Tuning a nanobody against the All7355 protein

The starting design is a 116-residue nanobody that sits against a helical face of its target, the All7355 protein from Nostocales, using its CDR loops and part of its framework.

Target sequence: MTDWNQKQERFLQYNIPTRLGHLATNLARIKSFCDDVTPQDVVASLLKESLYFIEWTVPNMVQTDVDQAAQIVELGRALTRWLFNWEKIRSDSTALTQVQTEVSLWSQRVLDMSGLLSESTALA

Starting nanobody: EVQLVESGGGLVQPGRSLTLSCAASGFTVSDTAMGWYRQAPGKQRELVAAIALSFIDYADSVKGRFTISRDNAKNSIYLQMNSLRPEDTALYYCAAFDDDRGTLYWGQGTQVTVSS

The two are predicted to dock like this:
Amino acid sequence: MTDWNQKQERFLQYNIPTRLGHLATNLARIKSFCDDVTPQDVVASLLKESLYFIEWTVPNMVQTDVDQAAQIVELGRALTRWLFNWEKIRSDSTALTQVQTEVSLWSQRVLDMSGLLSESTALA
Amino acid sequence: EVQLVESGGGLVQPGRSLTLSCAASGFTVSDTAMGWYRQAPGKQRELVAAIALSFIDYADSVKGRFTISRDNAKNSIYLQMNSLRPEDTALYYCAAFDDDRGTLYWGQGTQVTVSS
């Protein structure tokens, strides 16, 4: 049984760039697990965990960058739709490929929003 | 034991409204991803509306007409259906996501019929 209160406590210790980094990592993992016949709950678990990461981060983002917060909310809506349609999506190769493409693009967008890679480059 | 009990279906004229209710027991609705599905005769069951944490999503065919909501004190979710059309005629199901199994629990369904 997942203890979301304990996970929340740890996650809230991170700054926003790090939280977005964790979200981007989960999205990349979702893309990767779409390719395989996996245990039925792995992608669903990652989808749900990603919804929690968004829920816990958007309130802070609204105060500093409304446009980025709005994009992350749109991601949350897409994750919700994928979660409730996951059985149909995984059995339809066209739908599955479309989700893989979308989640890969989202993973890159979220990583870019985090600034973690740009921060490294700036120091050079 | 998990139970989902839908109510509020019926026969209504086009353009009218109905509110569907889903009373849950055996779990807390605030902690659970939940949704409304419908199945018209001869068609596959389709997602109508979903609510997970603060996220809400609707099927394109019902956007602007249907509203999902949650009442944590009554441990229930609702579907407000406005501007009903004959194509909304279906058996409507409440569903709740089971985190442990990665699948959905289903209610028994409530029939909505939109006809003059």
């Amino acid at each position: 049984m997942t203890d979301w209160n304990q996970k929340q406590e740890r996650f809230l210790q991170y700054n926003i760039p790090t939280r977005l980094g964790h979200l981007a990592t989960n999205l990349a993992r979702i893309k990767s697990f779409c390719d395989d016949v996996t245990p039925q709950d792995v992608v669903a678990s990652l989808l749900k965990e990603s919804l929690y990461f968004i829920e816990w981060t958007v309130p802070n983002m609204v105060q500093t960058d409304v446009d980025q917060a709005a994009q992350i909310v749109e991601l949350g809506r897409a994750l919700t739709r994928w979660l409730f349609n996951w059985e149909k999506i995984r059995s339809d190769s066209t739908a599955l490929t479309q989700v893989q493409t979308e989640v890969s693009l989202w993973s890159q967008r979220v990583l870019d929003m985090s600034g973690l890679l740009s921060e490294s480059t700036a120091l050079a | 034991e998990v139970q989902l009990v839908e109510s509020g279906g019926g026969l209504v004229q086009p353009g009218r409204s109905l509110t569907l209710s889903c009373a849950a027991s055996g779990f807390t609705v605030s902690d659970t991803a939940m949704g409304w599905y419908r199945q018209a005769p001869g068609k596959q069951r389709e997602l109508v509306a979903a609510i997970a944490l603060s996220f809400i999503d609707y099927a394109d065919s019902v956007k602007g007409r249907f509203t999902i909501s949650r009442d944590n004190a009554k441990n229930s979710i609702y579907l407000q259906m406005n501007s009903l059309r004959p194509e909304d005629t279906a058996l409507y199901y409440c569903a709740a996501f089971d985190d442990d199994r990665g699948t959905l629990y289903w209610g028994q369904g409530t029939q909505v019929t939109v006809s003059s």

Residues are numbered sequentially along each chain, not by an antibody scheme. The binder's Ala33, Tyr37, Leu47, Ala50 and Leu104 gather around target Phe84. CDR2 lies across target Leu51, Tyr52 and Glu55, while CDR3 reaches target Ala44, Lys48 and Leu83. All structures and binding outcomes here are computed, and none has been measured. Each candidate is made from, and compared with, the best design so far, called the parent.

1. Problem: Binder Asp99, in CDR3, rests against target Lys48 and forms a salt bridge with it. Does the p.Asp99Glu variant lose affinity? Solution: No, predicted affinity is preserved, and the parent stays. Glutamate keeps the same contacts, and the backbone of binder Asp31 gains a hydrogen bond to that lysine. The charge pairing seems to tolerate either side-chain length.

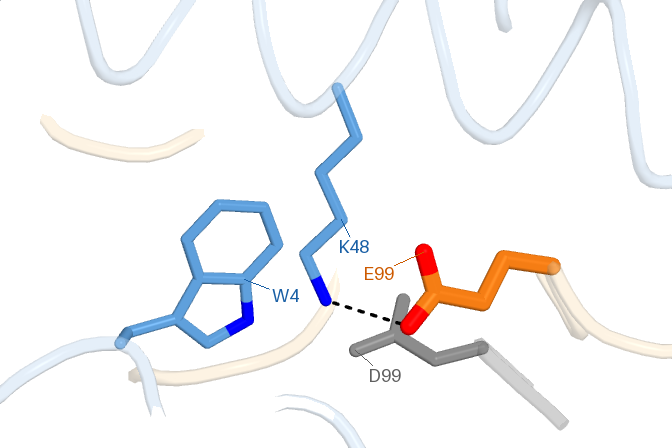
Close-up of p.Asp99Glu with target Trp4 and Lys48, showing the old side chain in gray, the new in orange and target residues in blue. Here and below, any dashes link polar atoms that lie close in one sampled model; the description keeps to bonds found in a majority of the models.

2. Problem: In CDR2, binder Ala52 grazes target Leu51 and Thr80, and binder Ser54 hydrogen-bonds to target Glu55. Should p.Ala52Ser + p.Ser54Glu be considered a gain-of-binding variant? Solution: No, it is predicted to lose binding and is dropped. Ser52 settles against target Thr80, but Glu54 puts a negative charge beside target Glu55. Repulsion is a likely cause, although the mutations are not tested separately.

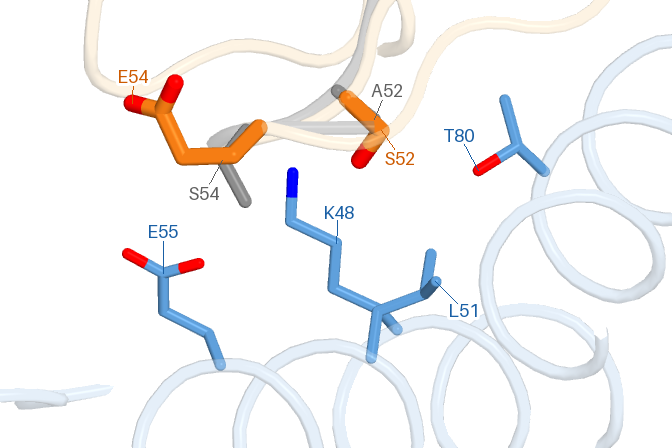
Close-up of p.Ala52Ser + p.Ser54Glu with target Lys48, Leu51, Glu55 and Thr80.

3. Problem: Binder Leu53, in CDR2, lies against target Leu51, Tyr52 and Glu55. Does p.Leu53Pro reduce binding? Solution: Yes, predicted binding falls sharply, so leucine stays. No reliable pose emerges, leaving no new contacts to inspect. Proline removes a branched hydrophobic side chain and restricts the backbone, and either change could unsettle the loop.

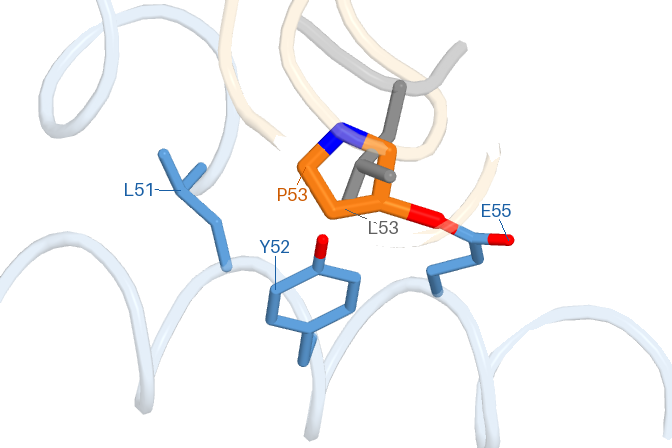
The site of p.Leu53Pro with target Leu51, Tyr52 and Glu55.

4. Problem: Binder Asp31, in CDR1, scarcely reaches target Lys48 and Tyr52, and binder Ala52 only skims target Leu51 and Thr80. Is binding with p.Asp31Glu + p.Ala52Phe tighter, looser or the same? Solution: Tighter, by prediction, and this candidate becomes the parent. Phe52 fits against target Lys48, Leu51 and Tyr52, and the binder's Glu31 backbone hydrogen-bonds to that lysine. Binder Ala33 and Phe97 also gain contact with target Leu83 and Trp86, respectively. The ring plausibly fills space that alanine leaves empty, but this comparison cannot divide the credit.

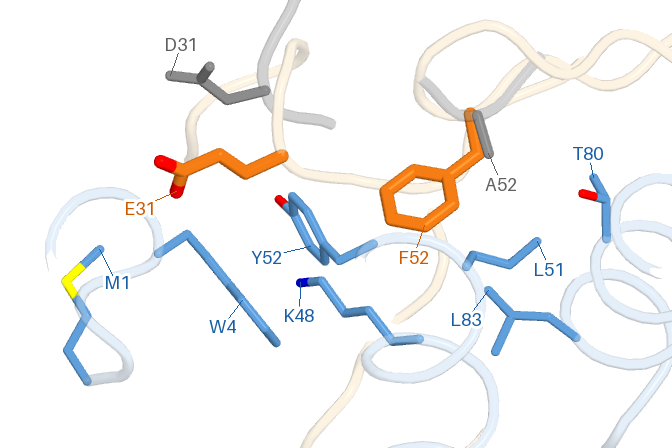
Close-up of p.Asp31Glu + p.Ala52Phe with target residues including Lys48, Leu51, Tyr52 and Leu83.

5. Problem: Binder Phe52 now meets target Lys48, Leu51 and Tyr52, while binder Asp100, in CDR3, brushes target Gln40 and Asp41. How should p.Phe52Gly + p.Asp100Ser rank against the parent? Solution: Far below it in predicted binding, so neither mutation is kept. The complex cannot be modelled with confidence. Losing the ring is the likelier cause, though the change at binder position 100 may contribute.

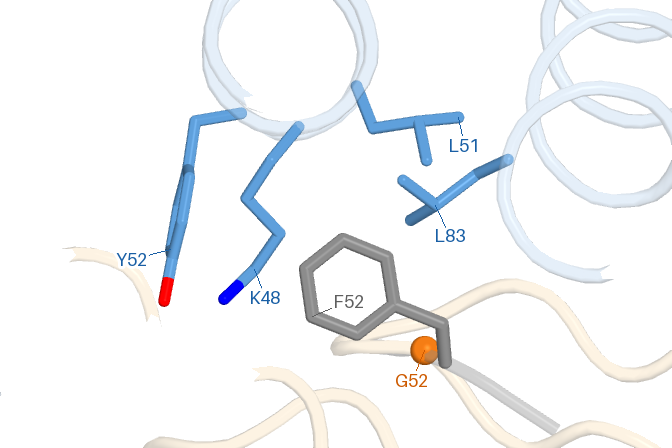
The site of p.Phe52Gly with target Lys48, Leu51, Tyr52 and Leu83.

6. Problem: Suppose only binder Phe52 changes, in its seat against target Lys48, Leu51 and Tyr52. Does the p.Phe52Gln variant lose affinity? Solution: Yes, the computed loss is large, and the parent stands. Again there is no dependable pose. A flexible polar amide is presumably a poor substitute for a broad hydrophobic ring.

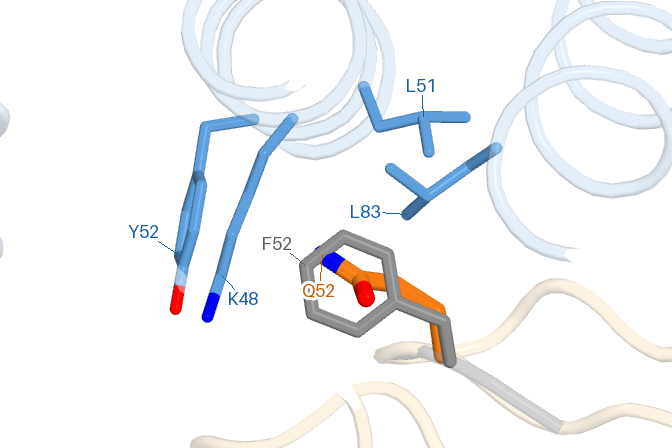
The site of p.Phe52Gln with target Lys48, Leu51, Tyr52 and Leu83.

7. Problem: The target residues touching binder Phe52 include the positively charged Lys48. Should p.Phe52Glu be considered a gain-of-binding variant? Solution: No, it loses heavily in predicted binding and is discarded. Glu52 packs only against target Leu51, and binder Ala33 and Phe97 lose their respective contacts with target Leu83 and Trp86. A new backbone hydrogen bond from binder Gly102 to target Gln40 apparently cannot repay the lost packing.

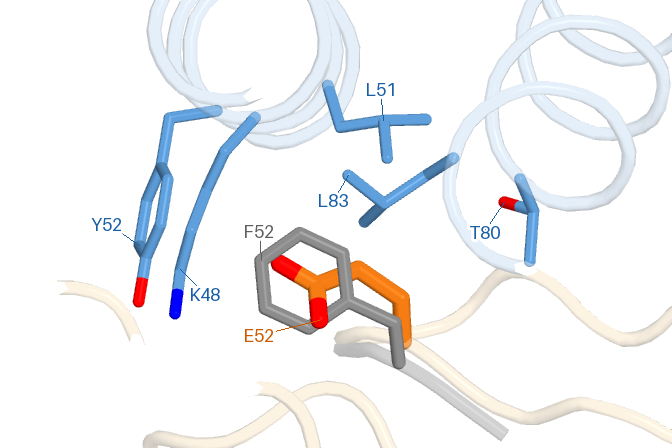
Close-up of p.Phe52Glu with target Lys48, Leu51, Tyr52, Thr80 and Leu83.

8. Problem: Binder Phe97, in CDR3, nestles against target Ala44, Leu83 and Trp86. Does p.Phe97Tyr reduce binding? Solution: No, it increases predicted binding and is carried forward. Tyr97 keeps target Ala44 and Leu83 but loses Trp86, and the backbone bond from binder Glu31 to target Lys48 disappears. Tyrosine preserves the ring and adds a hydroxyl, but these contacts do not explain the gain.

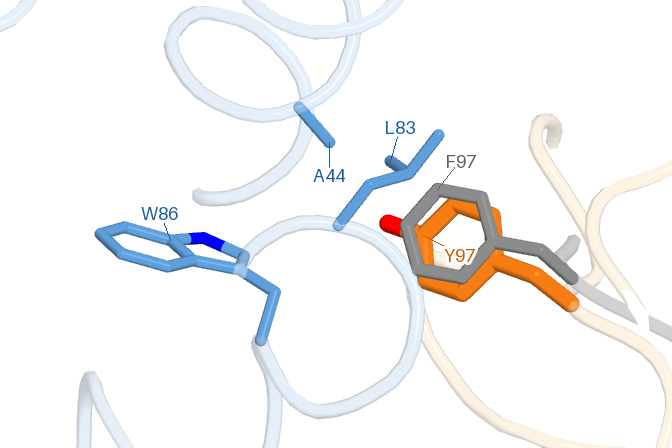
Close-up of p.Phe97Tyr with target Ala44, Leu83 and Trp86.

9. Problem: In this parent, binder Phe52 touches target Lys48, Leu51, Tyr52 and Leu83, while binder Gly102, in CDR3, hardly meets target Glu87 and Arg90. What is the verdict on p.Phe52Glu + p.Gly102Ser: tighter, looser or the same? Solution: Much looser, as computed, and both are dropped. Glu52 forms a salt bridge with target Lys48, while binder Ser102 touches target Asp41 and makes a backbone hydrogen bond to target Gln40. Even a favorable charge pair seems unable to replace the ring's packing.

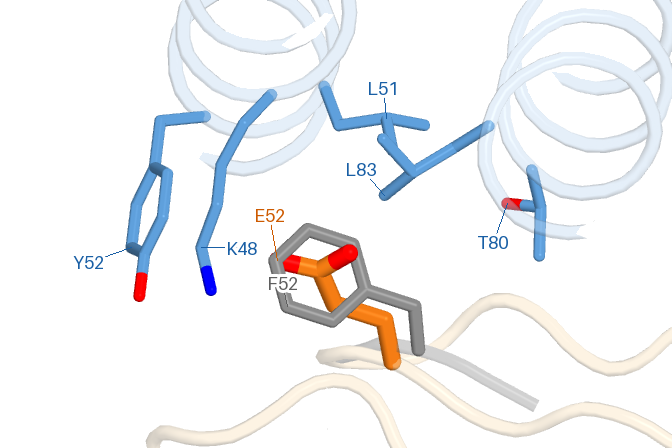
Close-up of p.Phe52Glu with target Lys48, Leu51, Tyr52, Thr80 and Leu83.

10. Problem: Binder Ser54 hydrogen-bonds to target Glu55 through both backbone and side chain. Where should p.Ser54His rank against the parent? Solution: Below it in predicted binding, so serine stays. Histidine presses against the glutamate and still hydrogen-bonds to it, but the backbone bond is gone. The extra bulk may hinder the loop's close approach.

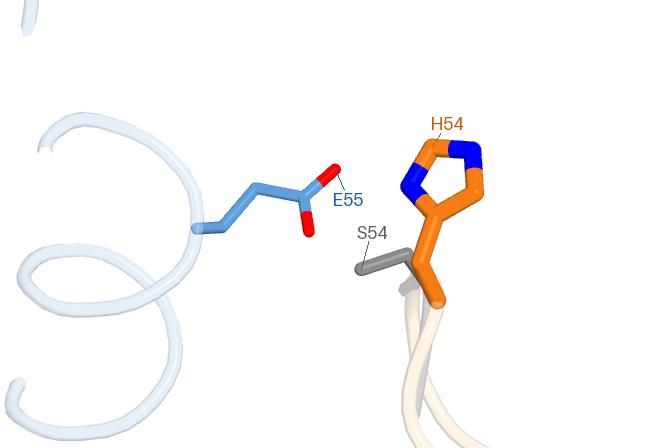
Close-up of p.Ser54His with target Glu55.

11. Problem: Binder Ser54 bonds to target Glu55, and binder Tyr97 leans on target Ala44 and Leu83. Does p.Ser54Thr + p.Tyr97Phe lose affinity? Solution: Yes, predicted affinity drops steeply, and the parent is retained. Like histidine, threonine touches and hydrogen-bonds to target Glu55 without the backbone bond. Phe97 keeps tyrosine's partners, but binder Phe52 loses target Leu83. Crowding at position 54 and undoing the earlier tyrosine gain may both contribute.

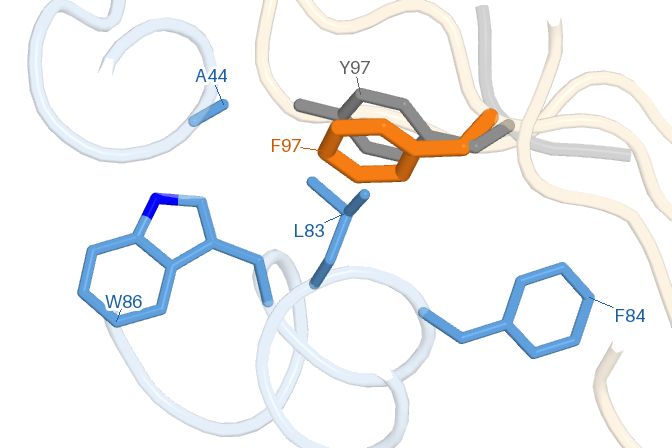
Close-up of p.Tyr97Phe with target Ala44, Leu83, Phe84 and Trp86.

12. Problem: Binder Leu104, in CDR3, belongs to the hydrophobic cluster around target Phe84. Should p.Leu104Asn be considered a gain-of-binding variant? Solution: Yes, the predicted gain is large, and it becomes the parent. Asn104 makes a backbone hydrogen bond to target Glu87, while binder Ala33 picks up target Phe84, binder Leu47 reaches target Asn85, and binder Glu31 regains its bond to target Lys48. A smaller, polar residue may let CDR3 settle along the charged edge of the site.

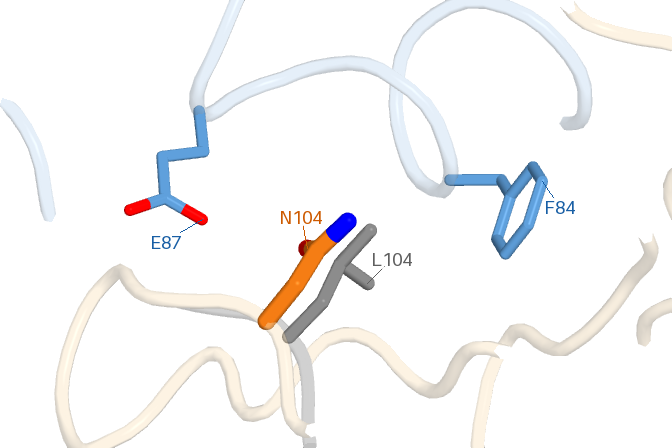
Close-up of p.Leu104Asn with target Phe84 and Glu87.

13. Problem: Binder Gly102 now makes a backbone hydrogen bond to target Arg90. Does p.Gly102Leu reduce binding? Solution: No, modelled binding holds, and the parent is unchanged. Leucine keeps that bond and lies against target Gln40, Asp41 and Arg90, but binder Tyr97 loses contact with target Ala44 and its own hydrogen bond to target Arg90. The gains and losses may cancel.

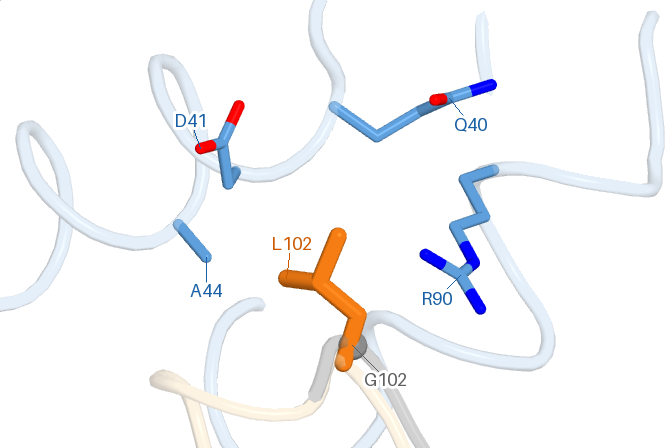
Close-up of p.Gly102Leu with target Gln40, Asp41, Ala44 and Arg90.

14. Problem: Binder Glu31 hydrogen-bonds to target Lys48 through its backbone. Is binding with p.Glu31Asp tighter, looser or the same? Solution: About the same, by prediction, and glutamate stays. Aspartate gives up the bond and only grazes target Lys48 and Tyr52. The neutral reversion suggests that binder Phe52 supplies most of the gain in candidate 4.

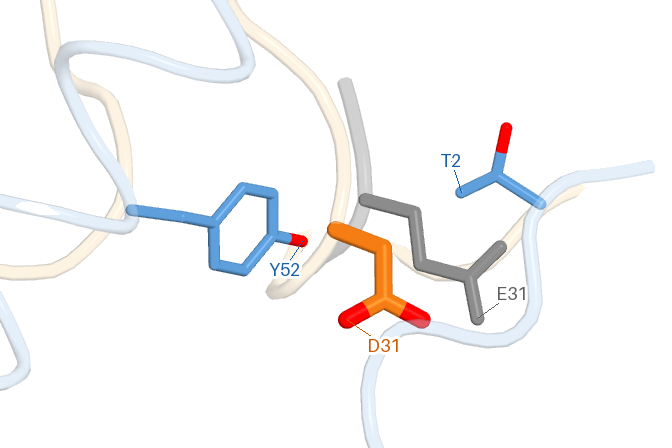
Close-up of p.Glu31Asp with target Thr2 and Tyr52.

15. Problem: Binder Ala33, in CDR1, touches target Leu83 and Phe84. Binder Tyr97 now contacts target Ala44, Leu83, Trp86 and Glu87 and hydrogen-bonds to target Arg90. How should p.Ala33Val + p.Tyr97Phe rank? Solution: Level with the parent in predicted binding, so it is not adopted. Valine keeps alanine's partners, and phenylalanine retains target Ala44, Leu83 and Trp86. The hydroxyl looks dispensable here, unless valine offsets its loss.

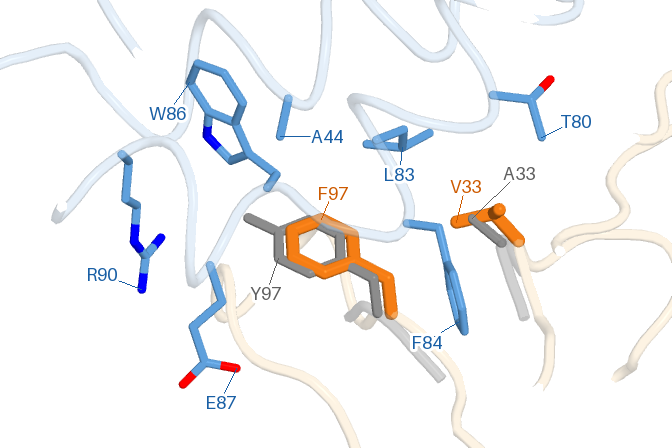
Close-up of p.Ala33Val + p.Tyr97Phe with target residues including Leu83, Phe84, Trp86 and Arg90.

16. Problem: Binder Gly102 has no side chain and holds target Arg90 through its backbone. Does the p.Gly102Tyr variant lose affinity? Solution: No, computed affinity is preserved, and glycine stays. Tyrosine keeps the backbone bond and adds packing and a hydrogen bond with target Asp41. The position is perhaps exposed enough that new contacts merely replace those with water.

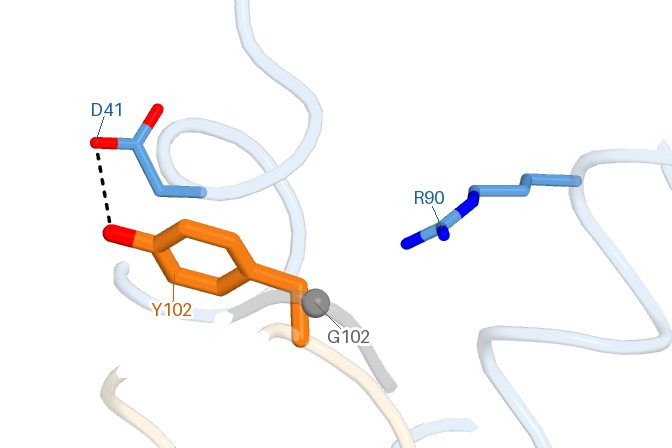
Close-up of p.Gly102Tyr with target Asp41 and Arg90.

17. Problem: Binder Tyr97 spans target Ala44, Leu83, Trp86 and Glu87 and bonds to target Arg90. Should p.Tyr97Leu be considered a gain-of-binding variant? Solution: No, it is predicted to lose binding and is set aside. Of those partners, leucine keeps only target Leu83. Binder Asp99 and Arg101 take up target Ala44 and Arg90, respectively, but that apparently cannot replace the reach of a flat aromatic ring.

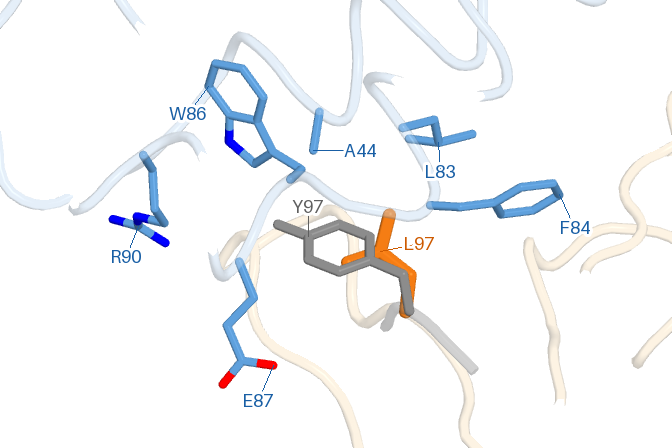
Close-up of p.Tyr97Leu with target Ala44, Leu83, Phe84, Trp86, Glu87 and Arg90.

18. Problem: Binder Ile56, in CDR2, just brushes target Arg77, while binder Tyr97 covers target Ala44, Leu83, Trp86 and Glu87 and bonds to target Arg90. Does p.Ile56Lys + p.Tyr97Phe reduce binding? Solution: No, predicted binding holds, and the parent stays. Lysine also scarcely meets target Arg77, which may be why the like charge is tolerated. Phenylalanine retains target Ala44, Leu83 and Trp86, again suggesting that the ring matters more than the hydroxyl in this parent.

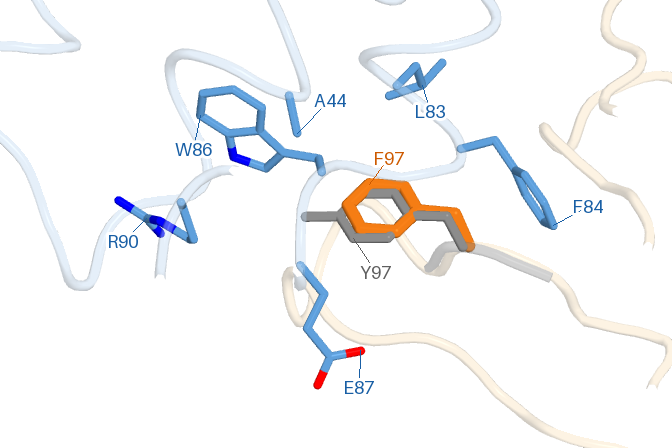
Close-up of p.Tyr97Phe with target Ala44, Leu83, Phe84, Trp86, Glu87 and Arg90.

The best design overall is candidate 12, which carries p.Asp31Glu + p.Ala52Phe + p.Phe97Tyr + p.Leu104Asn. It is predicted to bind far better than the starting design, and its interface is modelled with confidence.

Final nanobody: EVQLVESGGGLVQPGRSLTLSCAASGFTVSETAMGWYRQAPGKQRELVAAIFLSFIDYADSVKGRFTISRDNAKNSIYLQMNSLRPEDTALYYCAAYDDDRGTNYWGQGTQVTVSS

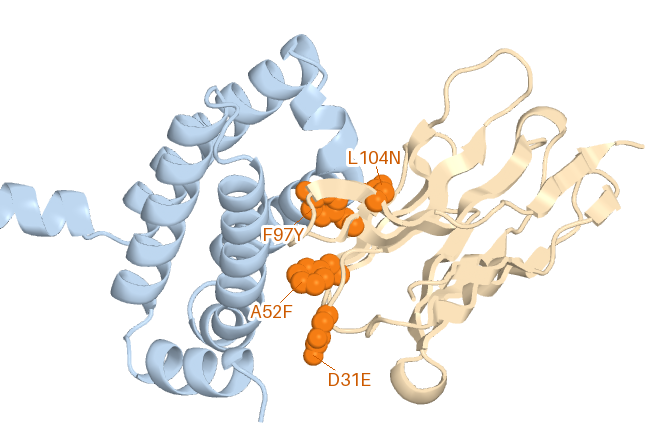
The whole final complex, with the target in pale blue, the binder in pale orange and side chains that differ from the start as orange spheres.

What, then, does this target want from a binder? The predictions favor aromatic rings at binder positions 52 and 97. Phenylalanine at 52 covers target Lys48, Leu51, Tyr52 and Leu83. Tyrosine at 97 covers target Ala44, Leu83 and Trp86, and phenylalanine appears to serve as well once binder Asn104 is present. That asparagine is strongly favored over leucine near target Glu87. Binder Leu53 and a small, hydrogen-bonding Ser54 suit the surface around target Glu55.

The modelled interface also rests on binder Ala33, Tyr37, Leu47 and Ala50 around target Phe84, binder Phe55 against target Leu51, and salt bridges from binder Asp57 and Asp99 to target Arg81 and Lys48, though most of these go untested. The changes tried at binder positions 31, 33, 56 and 99, and bulkier residues at 102, appear to matter little. The predictions argue against glycine or polar replacements for the ring at 52, proline at 53, larger or acidic residues at 54, and leucine at 97.